User: Which surface of the target, the immunity protein YxxD from Bacillota, does the binder cover, and how does the starting minibinder sit on it?
Target: MSYNFIKSNKENDFYPVNQSEIEEVEKNLNLKLPSELVNFYLEVGYGFIKGSEFNTNRILDPYSVRDFRLRINDFEFYPDIEIYDEFENDKLIFFEGSESALMSIELNDNNKNPIYYYDIQIATSLTEFLRKIEENDQYYLDLLDDE
Starting binder: SRPKEIAEKPKDKYGEKLNKLAKIRAFFPPDLNPRMVRELFSILYKVIAEGKDETFDKAMEFFEEAKEKAGGDAEKTLEEFMRMVEEYLAKVNQ

Structure prediction before any mutation:
């Protein structure tokens, strides 16, 4: 799937990722990054999707993905990071959204990687997630309220 | 995410402060001195986690001062902001 719908929006701030950075992170984590995330990194990169005031909509660069999972560098002292321990067994934190919400992408799915907020599936794929963010970058907050 | 013991989501306890840091992070281009940015944010996250509200408020003042002194230049802002934070922490940790 092409990510041109989000890449072409000049209000978004994206920075390139090269293959060697992805390979380094995969080696450091001893795992393969989800295919949709790798495709996004190589086609678009990482960075910030323009949205609501105060909402960053940050797609983490590969090193930040690594550092969060390993609890190192700037994430060593991230407040209450241990809450995410139970949500990272089969998922990889990759996105920071509204009110510092952290989203994860499912590991071990070679062609379609569902997106989660905590244990709630908020999209069936990265593409679907990004289209929903483009429409309403706080859409996942309402999903918690319906529980 | 309702039947589990996610007692209080981070947004409810630290959300406002974390939002402020996210905005500051967006100010710095990601290839600008990433080692210094990682160190700075490790410090600031720790300040939040330890509940040091006065130190956090000072850090927010330092960012605005650094940005103003640097005329909005991201590299000079980062260097000045880091210097102010470290200097303040050294003083308060005596």
């Amino acid at each position: 799937m092409s990510y041109n719908f989000i890449k072409s929006n000049k209000e978004n701030d994206f920075y390139p990722v090269n293959q060697s950075e992805i390979e380094e992170v995969e080696k450091n984590l001893n795992l393969k990054l989800p295919s949709e995330l790798v495709n996004f990194y190589l086609e678009v990169g990482y960075g910030f999707i323009k949205g609501s005031e105060f909402n960053t909509n940050r797609i983490l660069d590969p090193y930040s993905v690594r550092d969060f999972r390993l609890r190192i560098n700037d994430f060593e002292f991230y407040p209450d990071i241990e809450i995410y321990d139970e949500f990272e067994n089969d998922k990889l934190i990759f996105f920071e959204g509204s009110e510092s919400a952290l989203m994860s992408i499912e590991l071990n799915d070679n062609n379609k990687n569902p997106i989660y907020y905590y244990d709630i599936q908020i999209a069936t794929s990265l593409t679907e997630f990004l289209r929903k963010i483009e429409e309403n970058d706080q859409y996942y907050l309402d999903l918690l309220d319906d529980e | 995410s309702r039947p589990k013991e996610i007692a209080e989501k981070p947004k409810d306890k630290y959300g406002e402060k974390l939002n402020k840091l996210a905005k500051i992070r967006a100010f710095f281009p990601p290839d600008l001195n990433p080692r210094m940015v990682r160190e700075l944010f490790s410090i600031l996250y720790k300040v939040i986690a330890e509940g040091k509200d006065e130190t956090f408020d000072k850090a927010m003042e330092f960012f605005e001062e650094a940005k103003e002194k640097a005329g909005g230049d991201a590299e000079k802002t980062l260097e000045e902001f880091m210097r102010m934070v470290e200097e303040y922490l050294a003083k308060v940790n005596q």

Expert: It covers a patch where greasy and aromatic residues (F48, F75, F77, Y78, P79, I83) sit among many acids (D74, E76, D80, E86, E99, D145). The binder lays its first two helices there. On helix 1, K11 forms a salt bridge with target E99, L18 packs on target Y78 and P79, and A22 touches target T56. On helix 2, Y45 covers target D74, F75, Y78 and P79. All of this is computed: the structures and the effects of every change come from a prediction model, and no binding has been measured.

User: Take S42D/I48E first. Both residues are on helix 2, with S42 against target D74 and I48 against target P79. What happens?

Expert: Predicted affinity decreases sharply, so the working design stays as it is. The model no longer settles on a placement for the binder, so there are no new contacts to read. A likely reason is charge: the pair adds two acids facing an already acidic surface, and one of them replaces a greasy side chain. The pair doesn't show which change matters more.

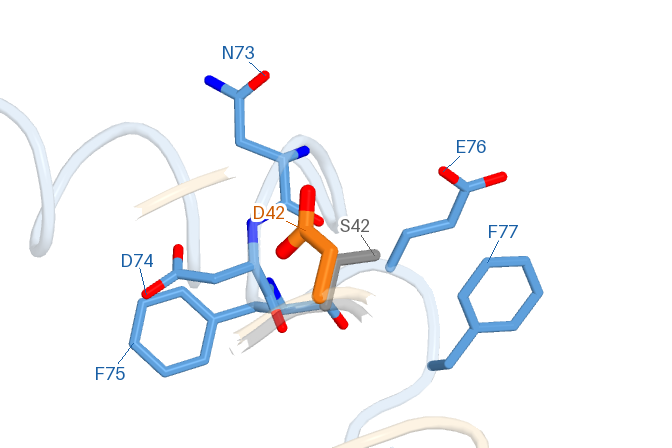
S42D, with the old side chain gray, the new one orange and target residues N73, D74, F75, E76 and F77 blue, the variant laid onto the earlier design's pose. In every panel, a dashed line is a polar contact in that particular model; the text goes by what most predictions agree on, which may be fewer bonds.

User: What about I48V, a slightly smaller greasy residue at the same helix 2 position?

Expert: Predicted affinity is essentially unchanged, and the change is not carried forward. V48 still packs on target P79, as I48 does, and the backbone of binder L18 gains a hydrogen bond to target S100. Both side chains are greasy and similar in size, which probably explains why they are interchangeable here.

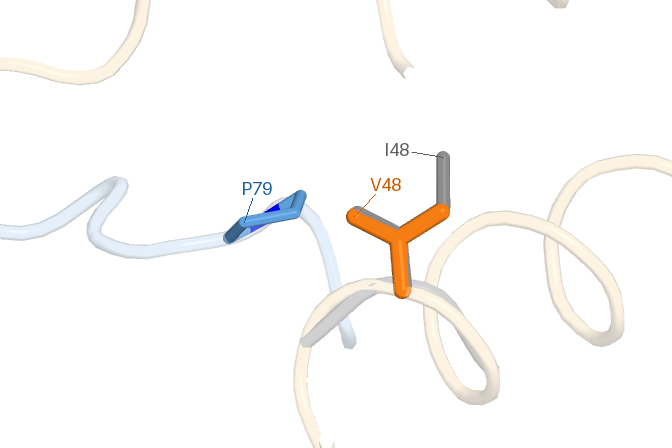
I48V beside target P79.

User: K46 lies along target F77 from helix 2. What does K46E do?

Expert: It is predicted to bind worse, and K46 stays. E46 has only a marginal contact with target F77. Elsewhere, binder P30 loses target Y15 and binder R38 loses target D74, while binder N19 gains a hydrogen bond to target T56. The swap from positive to negative probably suits this acidic neighborhood poorly.

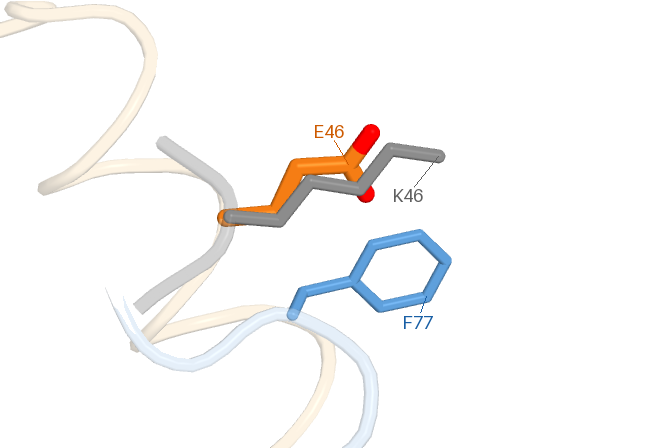
K46E beside target F77.

User: And S42I/K46W, which puts larger, uncharged side chains at both helix 2 positions?

Expert: This design also loses predicted affinity, and the working design stands. I42 moves from target D74 to target F77, but W46 finds no lasting contact with the target, where K46 had packed on F77. Binder F41 and Y45 pick up contacts with target D74 and F77, yet the P30 contact with Y15 and the R38 contact with D74 disappear. Perhaps losing the lysine's charge hurts, though the two changes can't be separated.

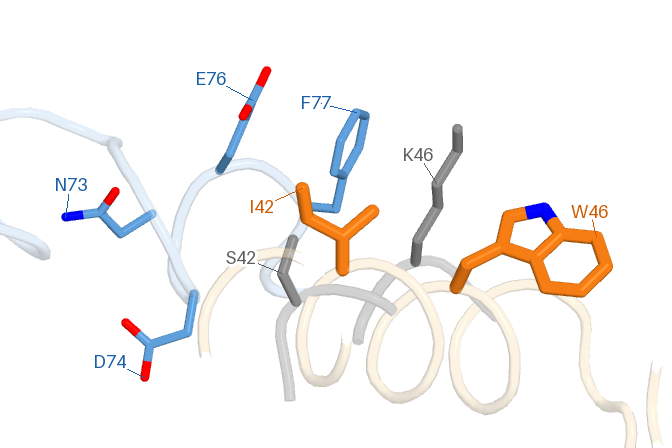
S42I and K46W near target N73, D74, E76 and F77.

User: F41 is on helix 2 and only grazes target D74. How does F41Y fare, adding a single hydroxyl?

Expert: Much worse, by prediction: the binder loses its defined placement altogether, and F41 is kept. So slight a contact with D74 can't account for so large a drop. The phenylalanine may matter more within the binder than at the interface, but the contacts don't show that.

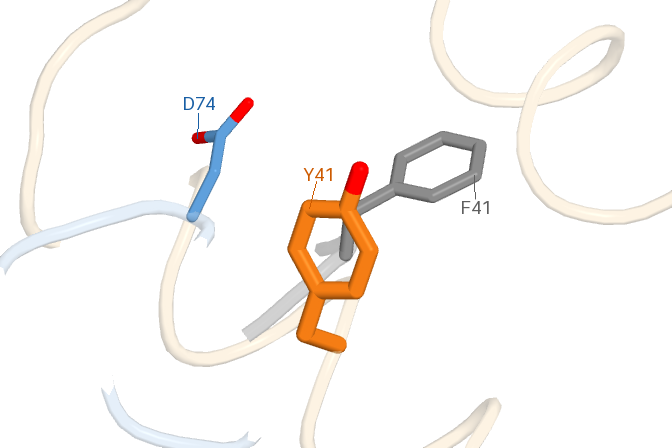
F41Y near target D74.

User: Next is R25H/A49S. R25 is on helix 1, close to target R58, which has the same charge; A49 is on helix 2, against target P79.

Expert: The pair is predicted to bind worse and is dropped. S49 keeps P79 and its side chain adds a hydrogen bond to the backbone of target F77, while H25 has little contact with R58. Binder R38 also loses target D74. Easing a like-charge pair and adding a hydrogen bond might be expected to help, so the contacts leave the result largely unexplained, and either change could be responsible.

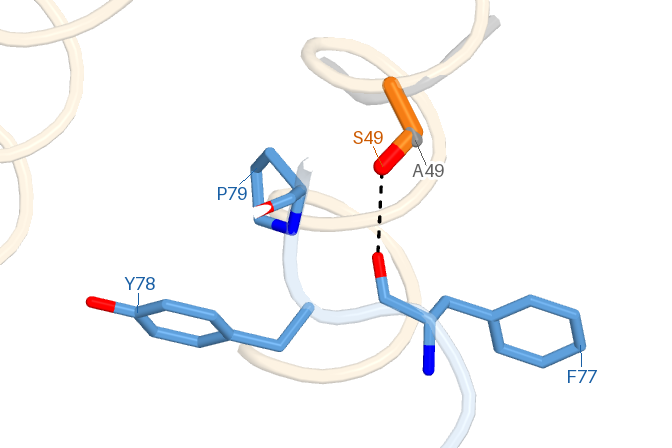
A49S near target F77, Y78 and P79.

User: Consider I6V/P30I. I6 is on helix 1 without a steady target contact, and P30 is in the loop after that helix, packed on target Y15 and Y46.

Expert: Predicted affinity falls steeply, and neither change is kept. The model finds no dependable placement for this version. P30 may be important for its shape as well as for its contact with the two tyrosines, but with I6V made at the same time, that remains a guess.

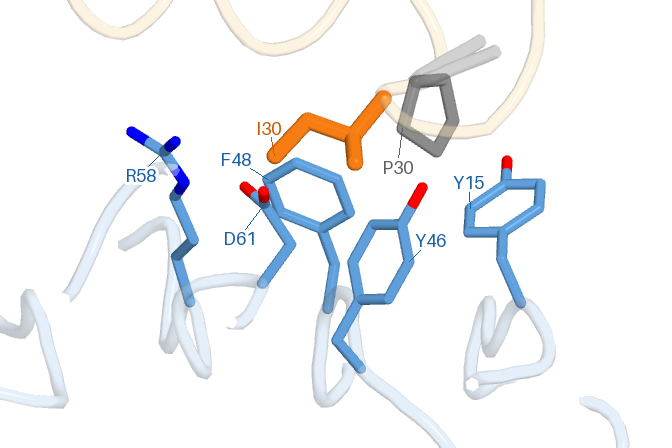
P30I near target Y15, Y46, F48, R58 and D61, the variant laid onto the earlier design's pose.

User: F27Y is another hydroxyl added to a phenylalanine, this time near the end of helix 1, where F27 has no steady contact with the target. Does it matter?

Expert: Yes, predicted affinity increases, and Y27 becomes part of the working design. Y27 doesn't make a steady contact with the target either, so the interface offers no explanation. Any benefit is presumably indirect, perhaps through the binder's own fold.

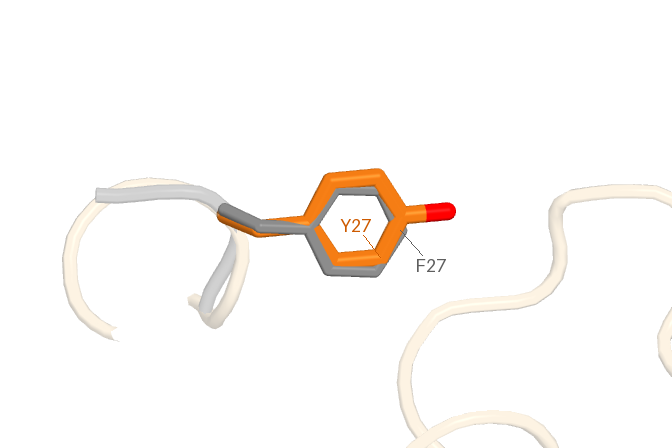
F27Y, with no target residue close enough to be drawn.

User: Now R2E/L18M on helix 1. R2 forms a salt bridge with target D145, and L18 packs on target Y78, P79 and S100.

Expert: The result is a large predicted loss, so R2 and L18 remain. M18 keeps all three of its predecessor's contacts, but E2 loses the salt bridge and the whole binder shifts. Binder N19 and K23 also lose hydrogen bonds to the target. Putting an acid where a base had faced D145 is the likelier problem, though the pairing leaves some doubt.

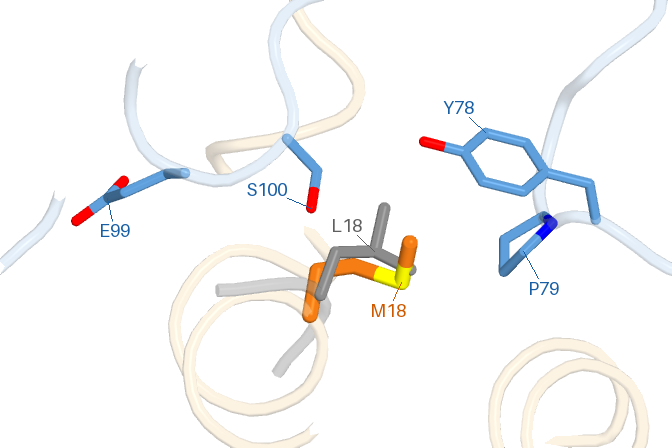
L18M near target Y78, P79, E99 and S100.

User: A22 is a small residue on helix 1 that touches only target T56. What does A22L do?

Expert: It is predicted to bind better, and L22 joins the working design. L22 still reaches T56 and now also packs on target F48, R58 and E96. Nearby on helix 1, K13 gains a salt bridge and Y14 a hydrogen bond, both with target D80, and K11 packs on target L141. The larger greasy side chain probably fills space that alanine leaves open.

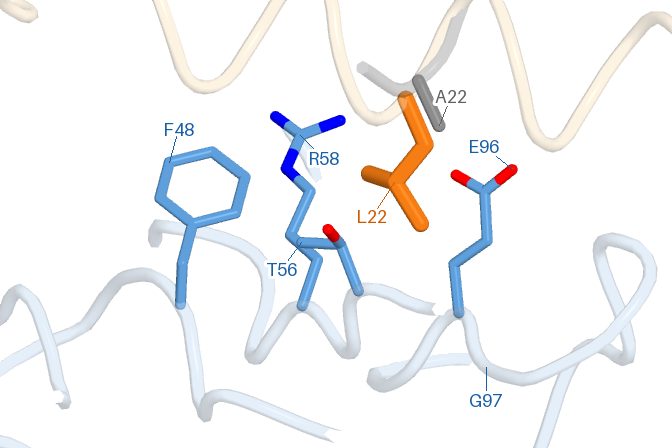
A22L near target F48, T56, R58, E96 and G97.

User: D31 sits in the loop between helices 1 and 2 and has no steady target contact. What about D31Y?

Expert: Predicted affinity drops heavily, and D31 stays. The binder no longer has a reliable placement. Since D31 itself doesn't hold the target, the contacts don't say why; the loop may simply not tolerate a bulky aromatic residue.

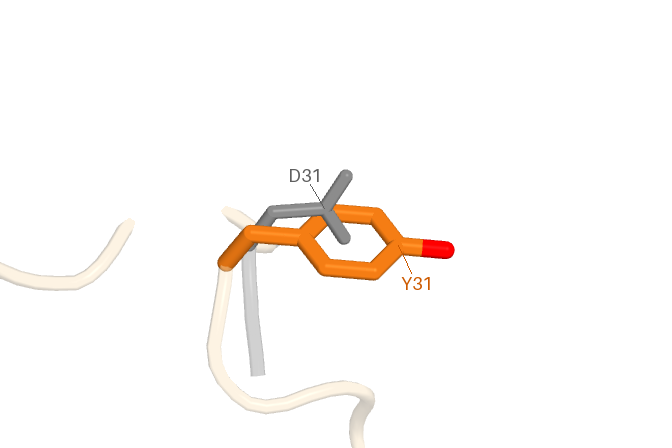
D31Y, the variant laid onto the earlier design's pose, with no target residue close enough to be drawn.

User: P3, at the start of helix 1, also lacks a steady target contact. How does P3A do?

Expert: It is predicted to bind far worse, despite new contacts, and P3 is kept. A3 packs on target Y118 and I120, its backbone hydrogen-bonds to target D119, and binder R2 gains a salt bridge with target E86. In exchange, K11 loses L141, and K13 and Y14 both lose D80. Those losses may contribute, but the tally of contacts doesn't explain so large a fall.

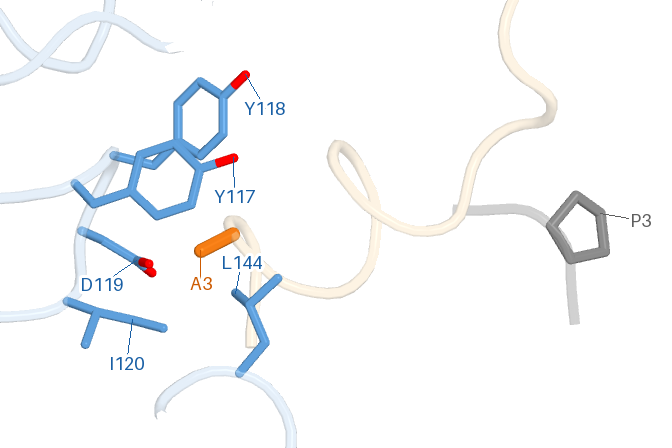
P3A near target Y117, Y118, D119, I120 and L144, the old binder laid onto the new pose.

User: What about E8N, which removes a negative charge from a helix 1 residue without a steady target contact?

Expert: Predicted affinity falls a long way, and E8 remains. N8 doesn't hold the target either. Around it, binder I6 gains target Y118, but K11 loses L141, Y14 loses its hydrogen bond to D80, and the K23 side chain switches from the backbone of target F54 to that of E53. These shifts are modest beside the size of the drop, so the cause is unclear.

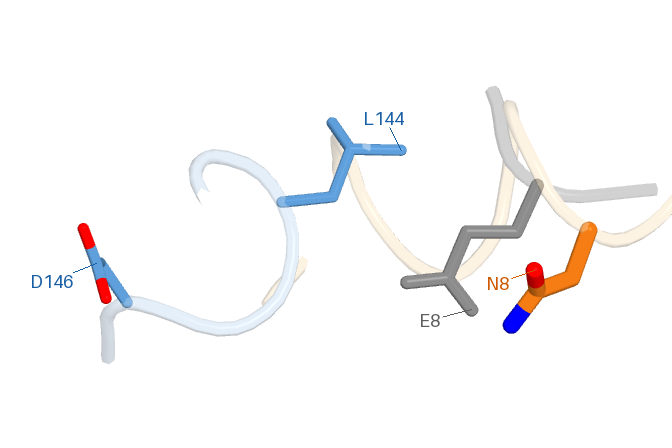
E8N near target L144 and D146.

User: I6 now lightly touches target I83. Does I6L, with a greasy side chain of the same size, change anything?

Expert: Hardly: predicted affinity is about the same, and I6 stays. L6 packs more firmly on I83, but binder K11 loses target L141 and K23 loses its hydrogen bond to the backbone of target F54. The gain and the losses may roughly cancel.

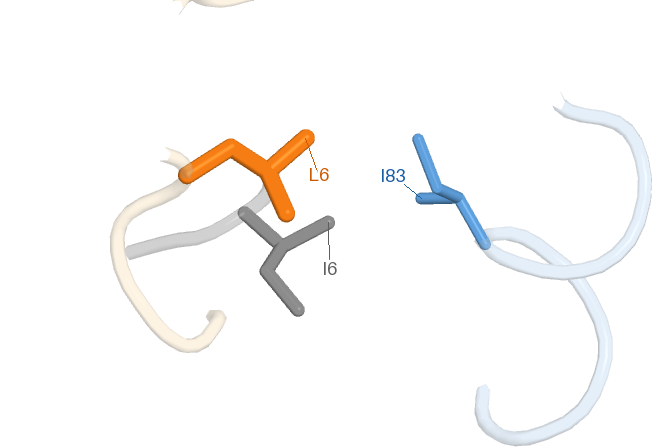
I6L beside target I83.

User: Y45 on helix 2 spans target D74, F75, Y78 and P79. What if it becomes methionine, Y45M?

Expert: This design is predicted to bind much worse, so Y45 is retained. The binder's placement becomes uncertain. Methionine is greasy and fairly long, but it has neither the aromatic ring nor the hydroxyl, and this mixed surface of rings and acid probably needs one or both.

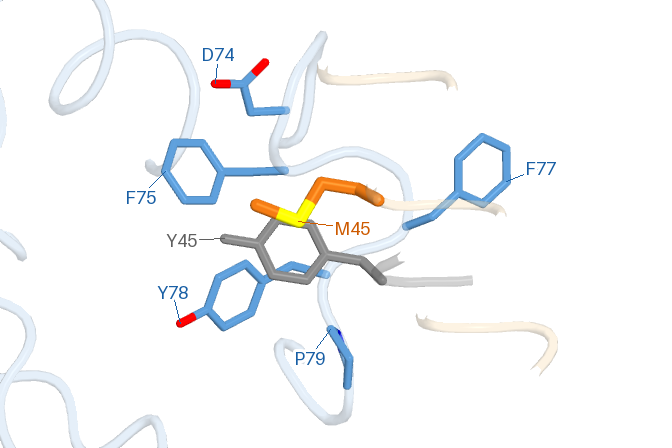
Y45M near target D74, F75, F77, Y78 and P79.

User: And P3V/Y45V, which changes the start of helix 1 as well as that tyrosine?

Expert: Again there is a severe predicted loss, with no trustworthy placement, and both original residues stay. Valine is smaller than tyrosine and has no ring, so it probably can't cover the same four target residues. P3V may add to the damage; the pair can't divide the blame.

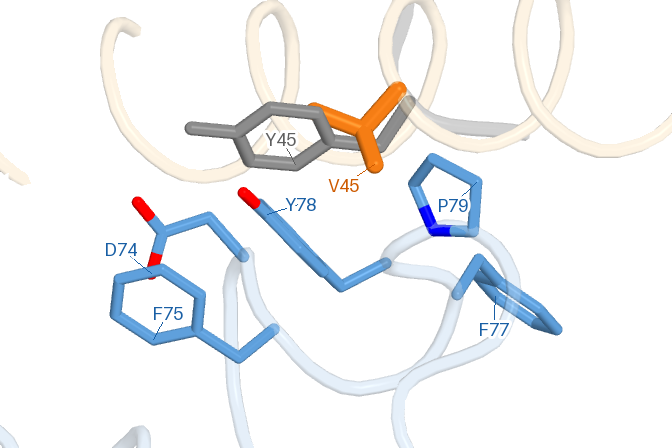
Y45V near target D74, F75, F77, Y78 and P79, the variant laid onto the earlier design's pose.

User: Next, P10L/S42K. P10 on helix 1 packs on target I83, and S42 on helix 2 packs on target D74.

Expert: Predicted affinity increases, and both changes enter the working design. L10 keeps I83 and adds target Y84. K42 packs on target N73, D74, E76 and F77 and forms a salt bridge with E76. Binder R2 also gains a salt bridge with target E86, while K11 loses L141 and R38 loses D74. A positive charge among acids is a sensible fit, but the two changes share the credit.

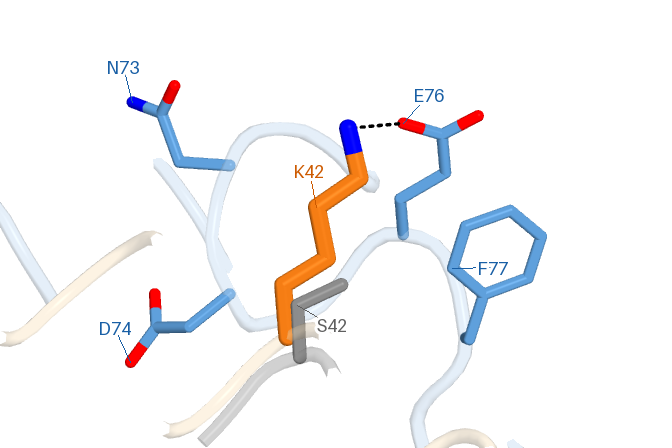
S42K near target N73, D74, E76 and F77.

User: N19 on helix 1 packs on target S98 and E99, and its side chain hydrogen-bonds to the backbone of E99. What does N19F do?

Expert: Predicted affinity barely moves, and N19 is kept. F19 gives up those contacts and packs on target N55 instead. The new contact perhaps makes up for the lost polar ones.

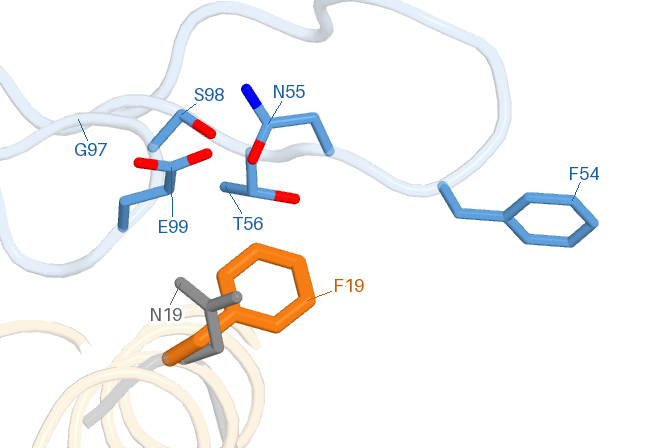
N19F near target F54, N55, T56, G97, S98 and E99.

User: Where does that leave the working design, and what does this target want from a binder?

Expert: The best design overall carries P10L, A22L, F27Y and S42K, and its predicted affinity is far higher than the starting binder's.
Final binder: SRPKEIAEKLKDKYGEKLNKLLKIRAYFPPDLNPRMVRELFKILYKVIAEGKDETFDKAMEFFEEAKEKAGGDAEKTLEEFMRMVEEYLAKVNQ

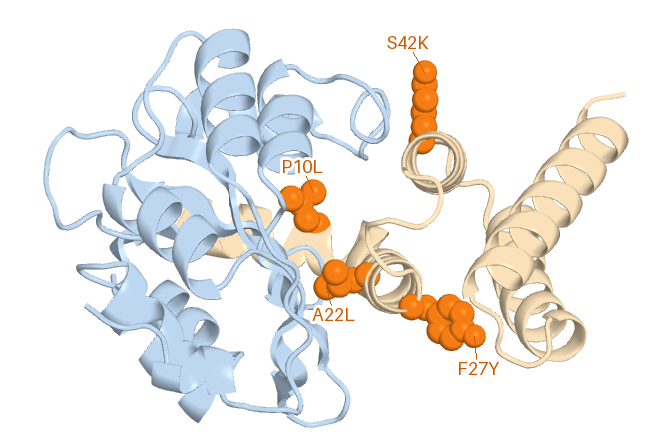
The whole final complex, target pale blue and binder pale orange, with the side chains that differ from the start as orange spheres.

Expert: The predictions favor greasy side chains on helix 1 where it meets the target's greasy patches: leucine at 22 against F48 and T56, and, less certainly because it came with S42K, leucine at 10 against I83 and Y84. On helix 2, position 45 favors tyrosine, since methionine fails alone and valine fails in a pair. Position 48 accepts isoleucine or valine.

Around the acids, they favor positive charge: lysine at 46 and probably at 42, near D74 and E76, and probably arginine at 2, near E86 and D145. Acids facing this surface are best avoided; K46E shows this alone, while S42D/I48E and R2E/L18M agree but are pairs.

Positions with little or no target contact also need care. F41, D31, P3 and E8 each fare much worse when changed alone, while F27Y helps, and the contacts explain none of these results well. A residue that doesn't touch the target is therefore not automatically free to change.